The target is a DNA cytosine methyltransferase from Tsukamurella, possibly a single domain of it.

Target sequence: MDNSYCSTMKAVTPLPKLLDTFCCAGGAGTGYSRAGFDIIGVDLNPQPNYPFEFIQGDAIEFIREHGHEFDVIHASPPCQAYSSITPDAARSRHAQLIEPTREALEGTGRLWVIENVAGAKKHLVKPARLCGSSFGLRVRRHRYFETNWGMTGSVCDHKAQGEAVGVYGSHPDRKRHLRPDGSSRGVKATSAEDASDALGGVDWMVWREMAECIPPAYTEFIGRQMMQQLEG

Starting nanobody, numbered sequentially along the chain: EVQLVESGGGLVQPGGSLRLSCAASGFTVLLWGMSWVRQAPGKGLEWVSYIRSIKGNTNYADSVKGRFTISRDNSKNTLYLQMNSLRAEDTASYYCARDARRLRGAGVWGQGTLVTVSS

Co-folded model of the target and the binder:
Amino acid sequence: MDNSYCSTMKAVTPLPKLLDTFCCAGGAGTGYSRAGFDIIGVDLNPQPNYPFEFIQGDAIEFIREHGHEFDVIHASPPCQAYSSITPDAARSRHAQLIEPTREALEGTGRLWVIENVAGAKKHLVKPARLCGSSFGLRVRRHRYFETNWGMTGSVCDHKAQGEAVGVYGSHPDRKRHLRPDGSSRGVKATSAEDASDALGGVDWMVWREMAECIPPAYTEFIGRQMMQQLEG
Amino acid sequence: EVQLVESGGGLVQPGGSLRLSCAASGFTVLLWGMSWVRQAPGKGLEWVSYIRSIKGNTNYADSVKGRFTISRDNSKNTLYLQMNSLRAEDTASYYCARDARRLRGAGVWGQGTLVTVSS
């Protein structure tokens, strides 16, 4: 049989399917797509810049109802309740979504990843860390990943990276802050283009999205590991 | 326990119409790209039509454009192919398939339903 039978179609194995929950503007989804996954994103808020198929909805409810239909699931629950700068009284009033998310993920029988920032690390079980310095990025952006399959983390190389670029807040810093001797106290990205480059190329995002995103290089690295787990 | 069951095939005269159904179980049709593929007797597989997950954008092989319409009913978890202005060359076994837009090995396929277009 000829493997070519229509100008637009070949015989097909589906790519493994990944559910990207709390997906925001798609930093994580983009890395997983580069690793060979077919992506659907879910977020409670509208995400007009998300580059893949998107459903607006409650992520935990969606995992419970549909998570078993996916090969793997990624979750980045919001970290407001776990921030070190949030007062303890306010922290008790914020939703703490890591545990309910884990419970929903465990119910799916699928491979999964829970991601969060350093302030929520104690709520993650045996998390692996990734740092931008080990991926050739100009950001450090430490993120922590709990999995049910045991991922390899990365080792920081801050010496090789040198002065890291910050992408935070609501706007760029058009001036560098220098000490009287001309040395830099630190660097915030000077434009949206600079911020995108520092994160490894996220030029579809606006600043607020870039300030919080997972660099795609991280989830590409994780995704390659998950592909090996699926193959066996 | 993912299953696709095609139905609605049969004998029809040229110029006639048929509607094929594909009942899905074990997964949610809305969340997947879905295809119709056909195989004429003694021939290879020919992709017919595709409907994208979520947004539902559709694509058609040139040989069926304007005559065939792919659709789905999410409440019944069912994929359809409306076939109008049928021709003898449309005679084939018709299969529904999950995620056949990616061209890397075997997807989930039904057992097929035979359509015969003959006078």

All structures and effects described here are computed predictions, not measurements.

If Ile54Val and Lys55Arg are engineered into the binder's CDR2, the target is predicted to find it a tighter partner. Val54 keeps the contacts with target Glu53 and Ile55 and, in a shifted pose, adds Ile40. Where lysine only grazed target Glu53, Arg55 forms a salt bridge and also hydrogen-bonds to the Phe52 backbone, plausibly suiting this acidic loop. The mutant becomes the running best.

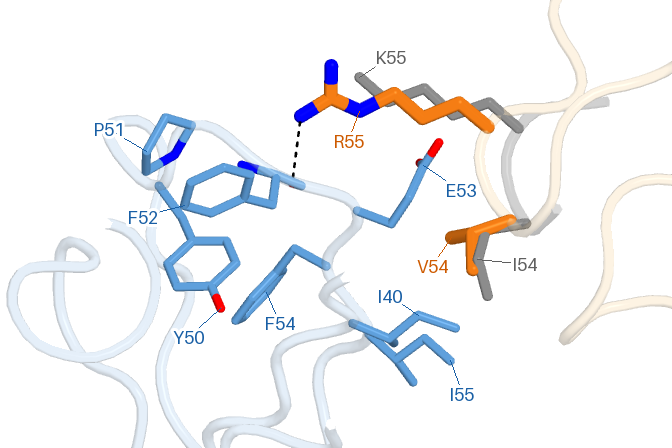
Ile54Val and Lys55Arg near target Ile40, Phe52, Glu53 and Ile55, with old side chains gray, new ones orange and target residues blue. These views use one predicted model apiece and draw its polar contacts as dashes; the discussion ignores those that don't recur across predictions.

Phe27Lys in CDR1 with Leu103Tyr in CDR3 is expected to weaken binding greatly. Phe27 only brushed target Glu69, while Leu103 rested on helical Met9. The mutant cannot be placed reliably, so the cause is unresolved, and both substitutions are dropped.

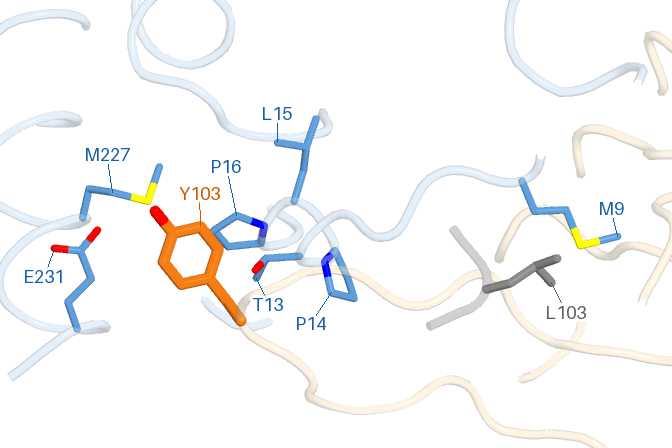
Leu103Tyr, overlaid on the earlier pose, near target Met9 and Pro14.

Once Trp32Phe (CDR1) and Arg101Asn (CDR3) are introduced, the modelled interaction strengthens. The smaller ring stays against target Lys17 and adds Glu69. Asn101 makes a backbone hydrogen bond to target Tyr5, where arginine had no stable partner, although binder Arg55 loses its bond to target Phe52. Either substitution may be responsible, and both enter the running best.

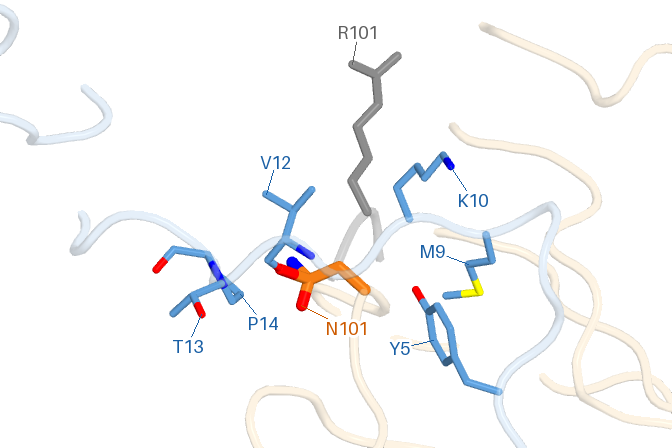
Arg101Asn, with the old binder overlaid on the new pose, near target Tyr5 and Met9.

With Ser53Tyr (CDR2) and Arg102Ile (CDR3) built in, the target is predicted to find an essentially unchanged partner. Tyr53 lies against target Ile40 and Glu53, which serine scarcely reached, and Ile102 trades glancing N-terminal contacts for target Met9. However, binder Leu31 leaves Ile40 and framework Val37 leaves Met9, perhaps cancelling the gains. Neither substitution is kept.

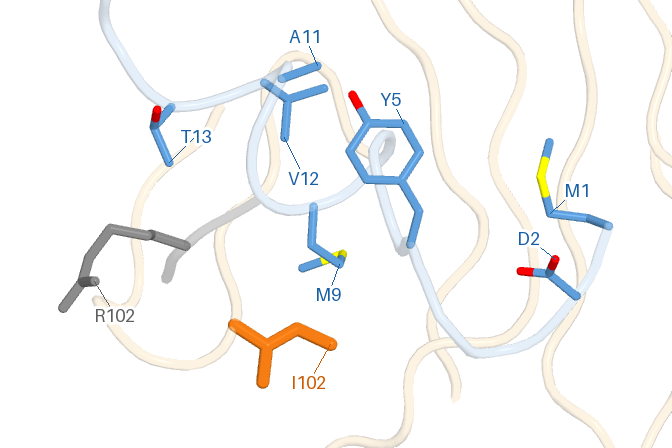
Arg102Ile near target Tyr5, Met9 and Ala11.

Phe32Asp with Asp99Asn (CDR3) is expected to weaken binding sharply. Asp32 forms a salt bridge with target Lys17 but gives up the ring's packing on Lys17 and Glu69, while position 99 stays on target Pro14. An exposed ion pair may be a poor replacement for aromatic packing, though Asn99 could also contribute. The running best stands.

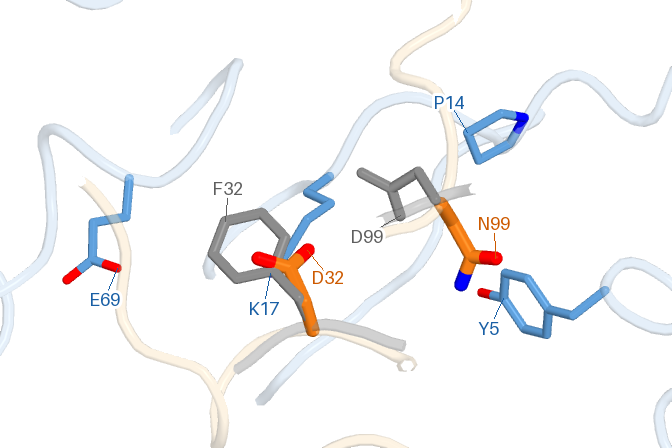
Phe32Asp and Asp99Asn near target Pro14, Lys17 and Glu69.

Once Leu31Phe (CDR1) and Asn101Lys are introduced, the predicted interaction weakens. Phe31 keeps leucine's contacts with target Ile40, Phe62, His66 and Phe70 and adds Ile55 and Glu69. Lys101 swaps the bond to target Tyr5 for a salt bridge with Asp71. Binder Thr28 and Val37 lose their packing on target His66 and Met9, respectively, suggesting that the new contacts displace useful ones. The mutant is set aside.

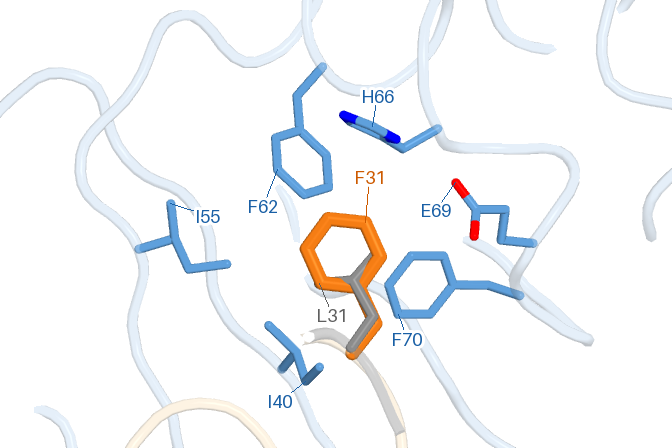
Leu31Phe among target Ile40, Phe62, His66 and Phe70.

If Ser53Tyr and Ala100Tyr (CDR3) are engineered in, the target is predicted to bind about as before. Tyr53 again covers target Ile40 and Glu53 while binder Leu31 and Val37 lose their contacts with Ile40 and Met9. Tyr100 merely skims target Met1, where alanine had no partner. The running best is unchanged.

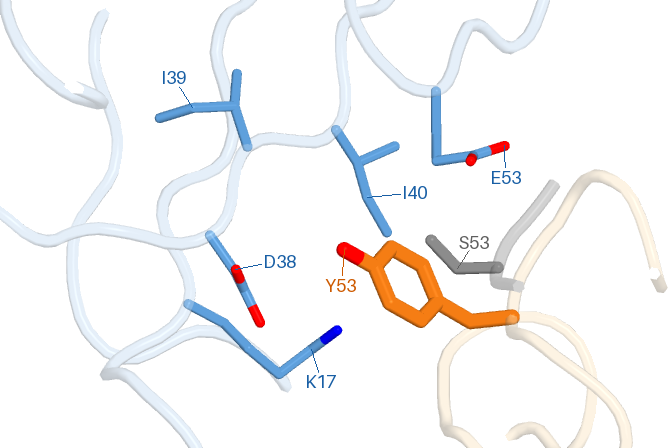
Ser53Tyr near target Ile40 and Glu53.

The combination of Phe32Tyr, Val54Pro, Asp99Asn and Leu103Arg is expected to weaken binding severely. It alters the residues lying on target Lys17, Ile55 and Pro14, as well as the now unengaged Leu103. Proline might distort CDR2, but no dependable pose emerges to test this, and nothing is retained.

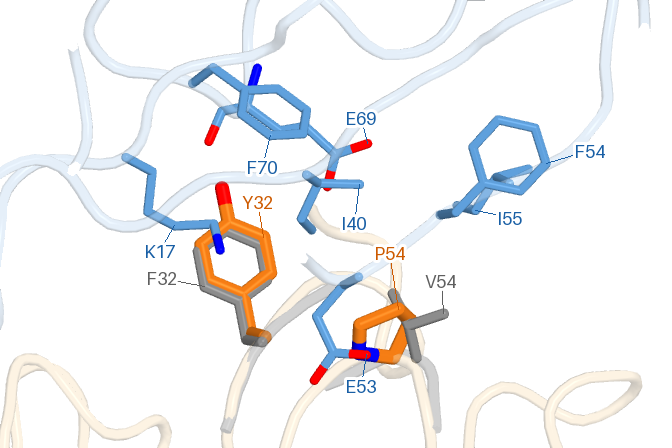
Val54Pro and Phe32Tyr, overlaid on the earlier pose, near target Lys17, Ile40, Ile55 and Glu69.

Once Arg52Lys (CDR2), Ser53Tyr, Ala100Tyr and Ala106Gly (CDR3) are introduced, the computed interaction strengthens. Lys52 preserves the salt bridge to target Glu53, Tyr53 packs as before, and Tyr100 has no steady partner. Gly106 comes within reach of target Met9 and Val12, and binder Arg104 settles on Val12. Because the two tyrosines alone were neutral, the gain probably requires Lys52, Gly106 or both. This mutant becomes the running best.

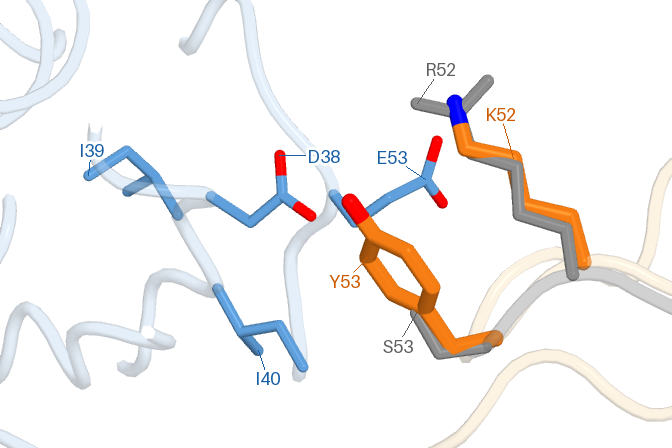
Ser53Tyr and Arg52Lys near target Ile40 and Glu53.

If Thr28Arg (CDR1) and Val54Ile are engineered in, the target is predicted to find a much looser partner. Thr28 hydrogen-bonded to target His66 and Glu69, a close fit on the helix that a long arginine may not reproduce, and Val54 sat on Ile40, Glu53 and Ile55. The mutant's pose is uncertain, and it is discarded.

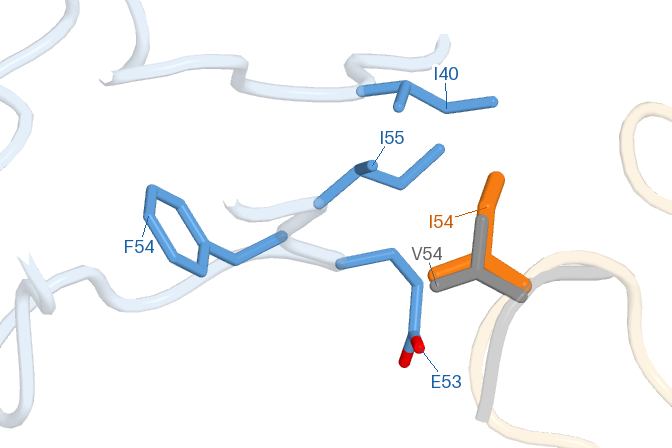
Val54Ile, overlaid on the earlier pose, near target Ile40, Glu53 and Ile55.

Lys52Arg, Tyr53Ser, Arg102Leu and Arg104Asp together are expected to weaken binding. Arg52 keeps the salt bridge to target Glu53 but not the packing, Ser53 uncovers target Ile40, and Asp104 leaves target Val12. Binder Leu102 and Leu103 now meet target Ala11, apparently too little to compensate. The running best is retained.

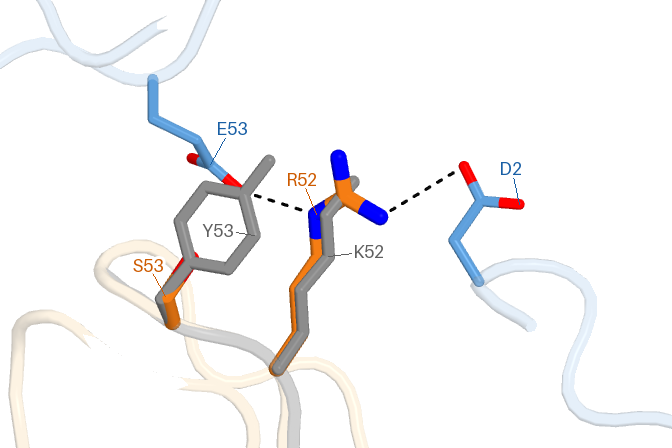
Lys52Arg and Tyr53Ser, with the old binder overlaid on the new pose, near target Asp2 and Glu53.

Once Val54Ile and Tyr100Phe are introduced, the modelled interaction weakens. Ile54 touches the same target residues as valine, and neither ring at position 100 has a steady partner. The pose shifts, but the contacts do not explain the loss. Neither substitution is carried forward.

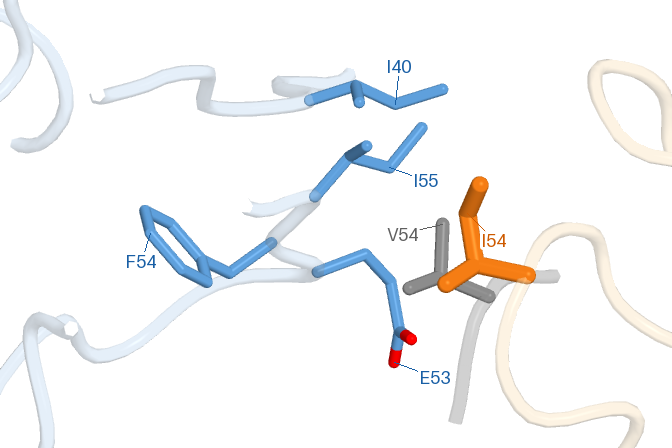
Val54Ile against target Ile40, Glu53 and Ile55.

With Phe27Trp, Tyr53Met, Arg102Ala and Gly105Leu (CDR3) built in, the target is predicted to find a far looser partner. Positions 27 and 53 keep their contacts, and 102 still has none. Leu105 moves onto target Pro14, as does binder Tyr100, whereas glycine lay near target Val12. Losing glycine might strain CDR3, but no lost packing accounts for the drop. The running best stands.

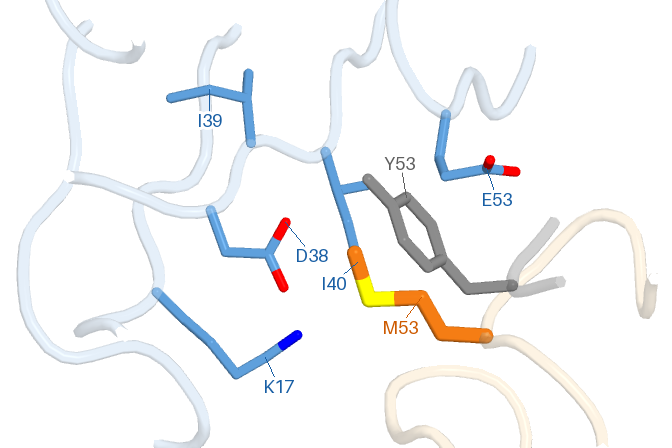
Tyr53Met near target Ile40 and Glu53.

Leu31Val with Arg104Ile is expected to weaken binding greatly. Leu31 reached target Phe62, His66 and Phe70, which a shorter valine may fail to do, and Arg104 lay on target Val12. Without a trustworthy pose the two effects cannot be separated, and both substitutions are dropped.

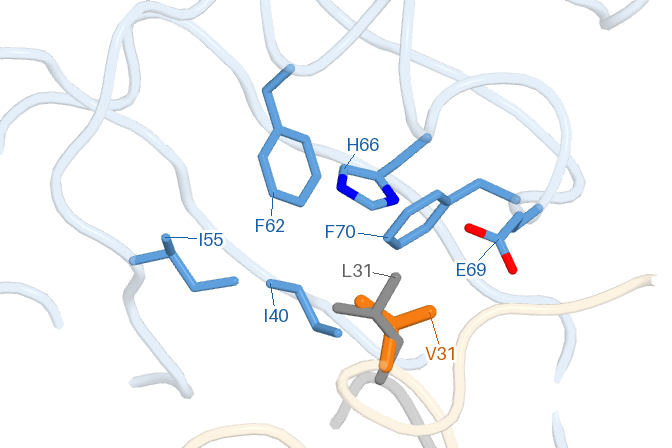
Leu31Val near target Phe62, His66 and Phe70.

Once Val54His and Gly105Trp are introduced, the predicted interaction weakens sharply. Bulky rings replace small residues beside target Ile40 and Ile55 and near Val12, respectively. Crowding is plausible, but the mutant has no well-defined placement and is not kept.

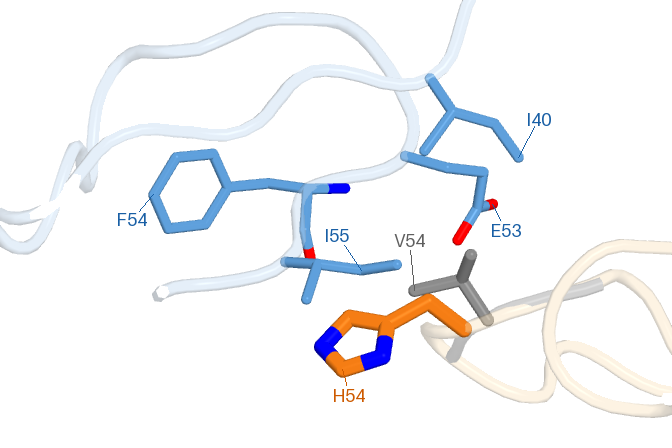
Val54His near target Ile40, Glu53 and Ile55.

If Phe32Ile, Arg55Tyr, Asp99Ser and Arg104Lys are engineered in, the target is predicted to find a much looser partner. Ile32 only grazes target Lys17, and Lys104 leaves target Val12. Tyr55 bonds to the target Phe54 backbone but forfeits the Glu53 salt bridge, while Ser99 stays on target Pro14. These losses probably add up, and the running best is unchanged.

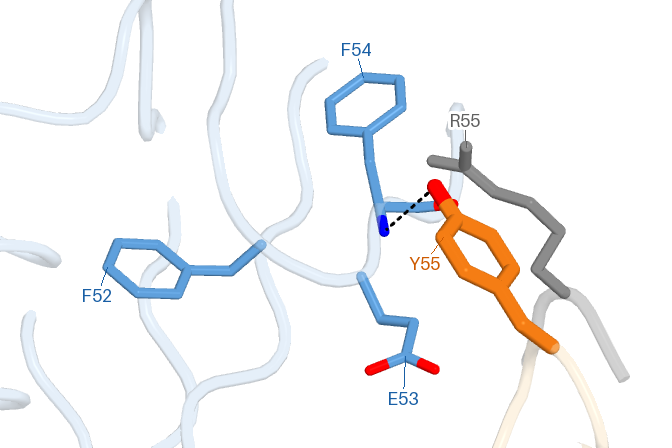
Arg55Tyr near target Phe52, Glu53 and Phe54.

The best design overall carries Trp32Phe, Arg52Lys, Ser53Tyr, Ile54Val, Lys55Arg, Ala100Tyr, Arg101Asn and Ala106Gly. It is predicted to bind far better than the starting nanobody, with moderate confidence in the modelled interface.

Its sequence is: EVQLVESGGGLVQPGGSLRLSCAASGFTVLLFGMSWVRQAPGKGLEWVSYIKYVRGNTNYADSVKGRFTISRDNSKNTLYLQMNSLRAEDTASYYCARDYNRLRGGGVWGQGTLVTVSS

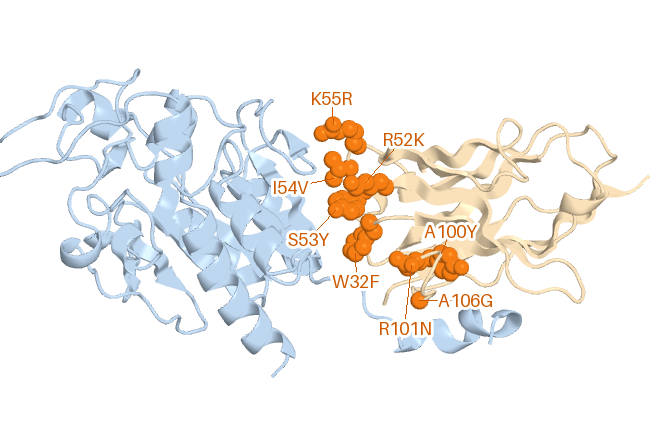
The final complex, with the target pale blue, the binder pale orange and side chains that differ from the start as orange spheres.

Since no substitution was tested alone, the preferences at individual positions are inferences. In CDR1, the predictions favor a small hydrogen-bonding threonine at 28 for target His66 and Glu69, leucine at 31 for the patch around Phe62 and Phe70, and phenylalanine at 32 against Lys17. In CDR2, they favor positive charges at 52 and 55 around target Glu53 and a compact valine at 54 on Ile40 and Ile55, with tyrosine accommodated at 53. Toward the target's N-terminus, they favor keeping binder Asp99 on Pro14, Arg104 on Val12 and framework Trp109 on Met9, with glycines at 105 and 106. They disfavor resizing residue 31, replacing Val54 or Arg104, adding bulk at 105, and giving up established packing for a new salt bridge.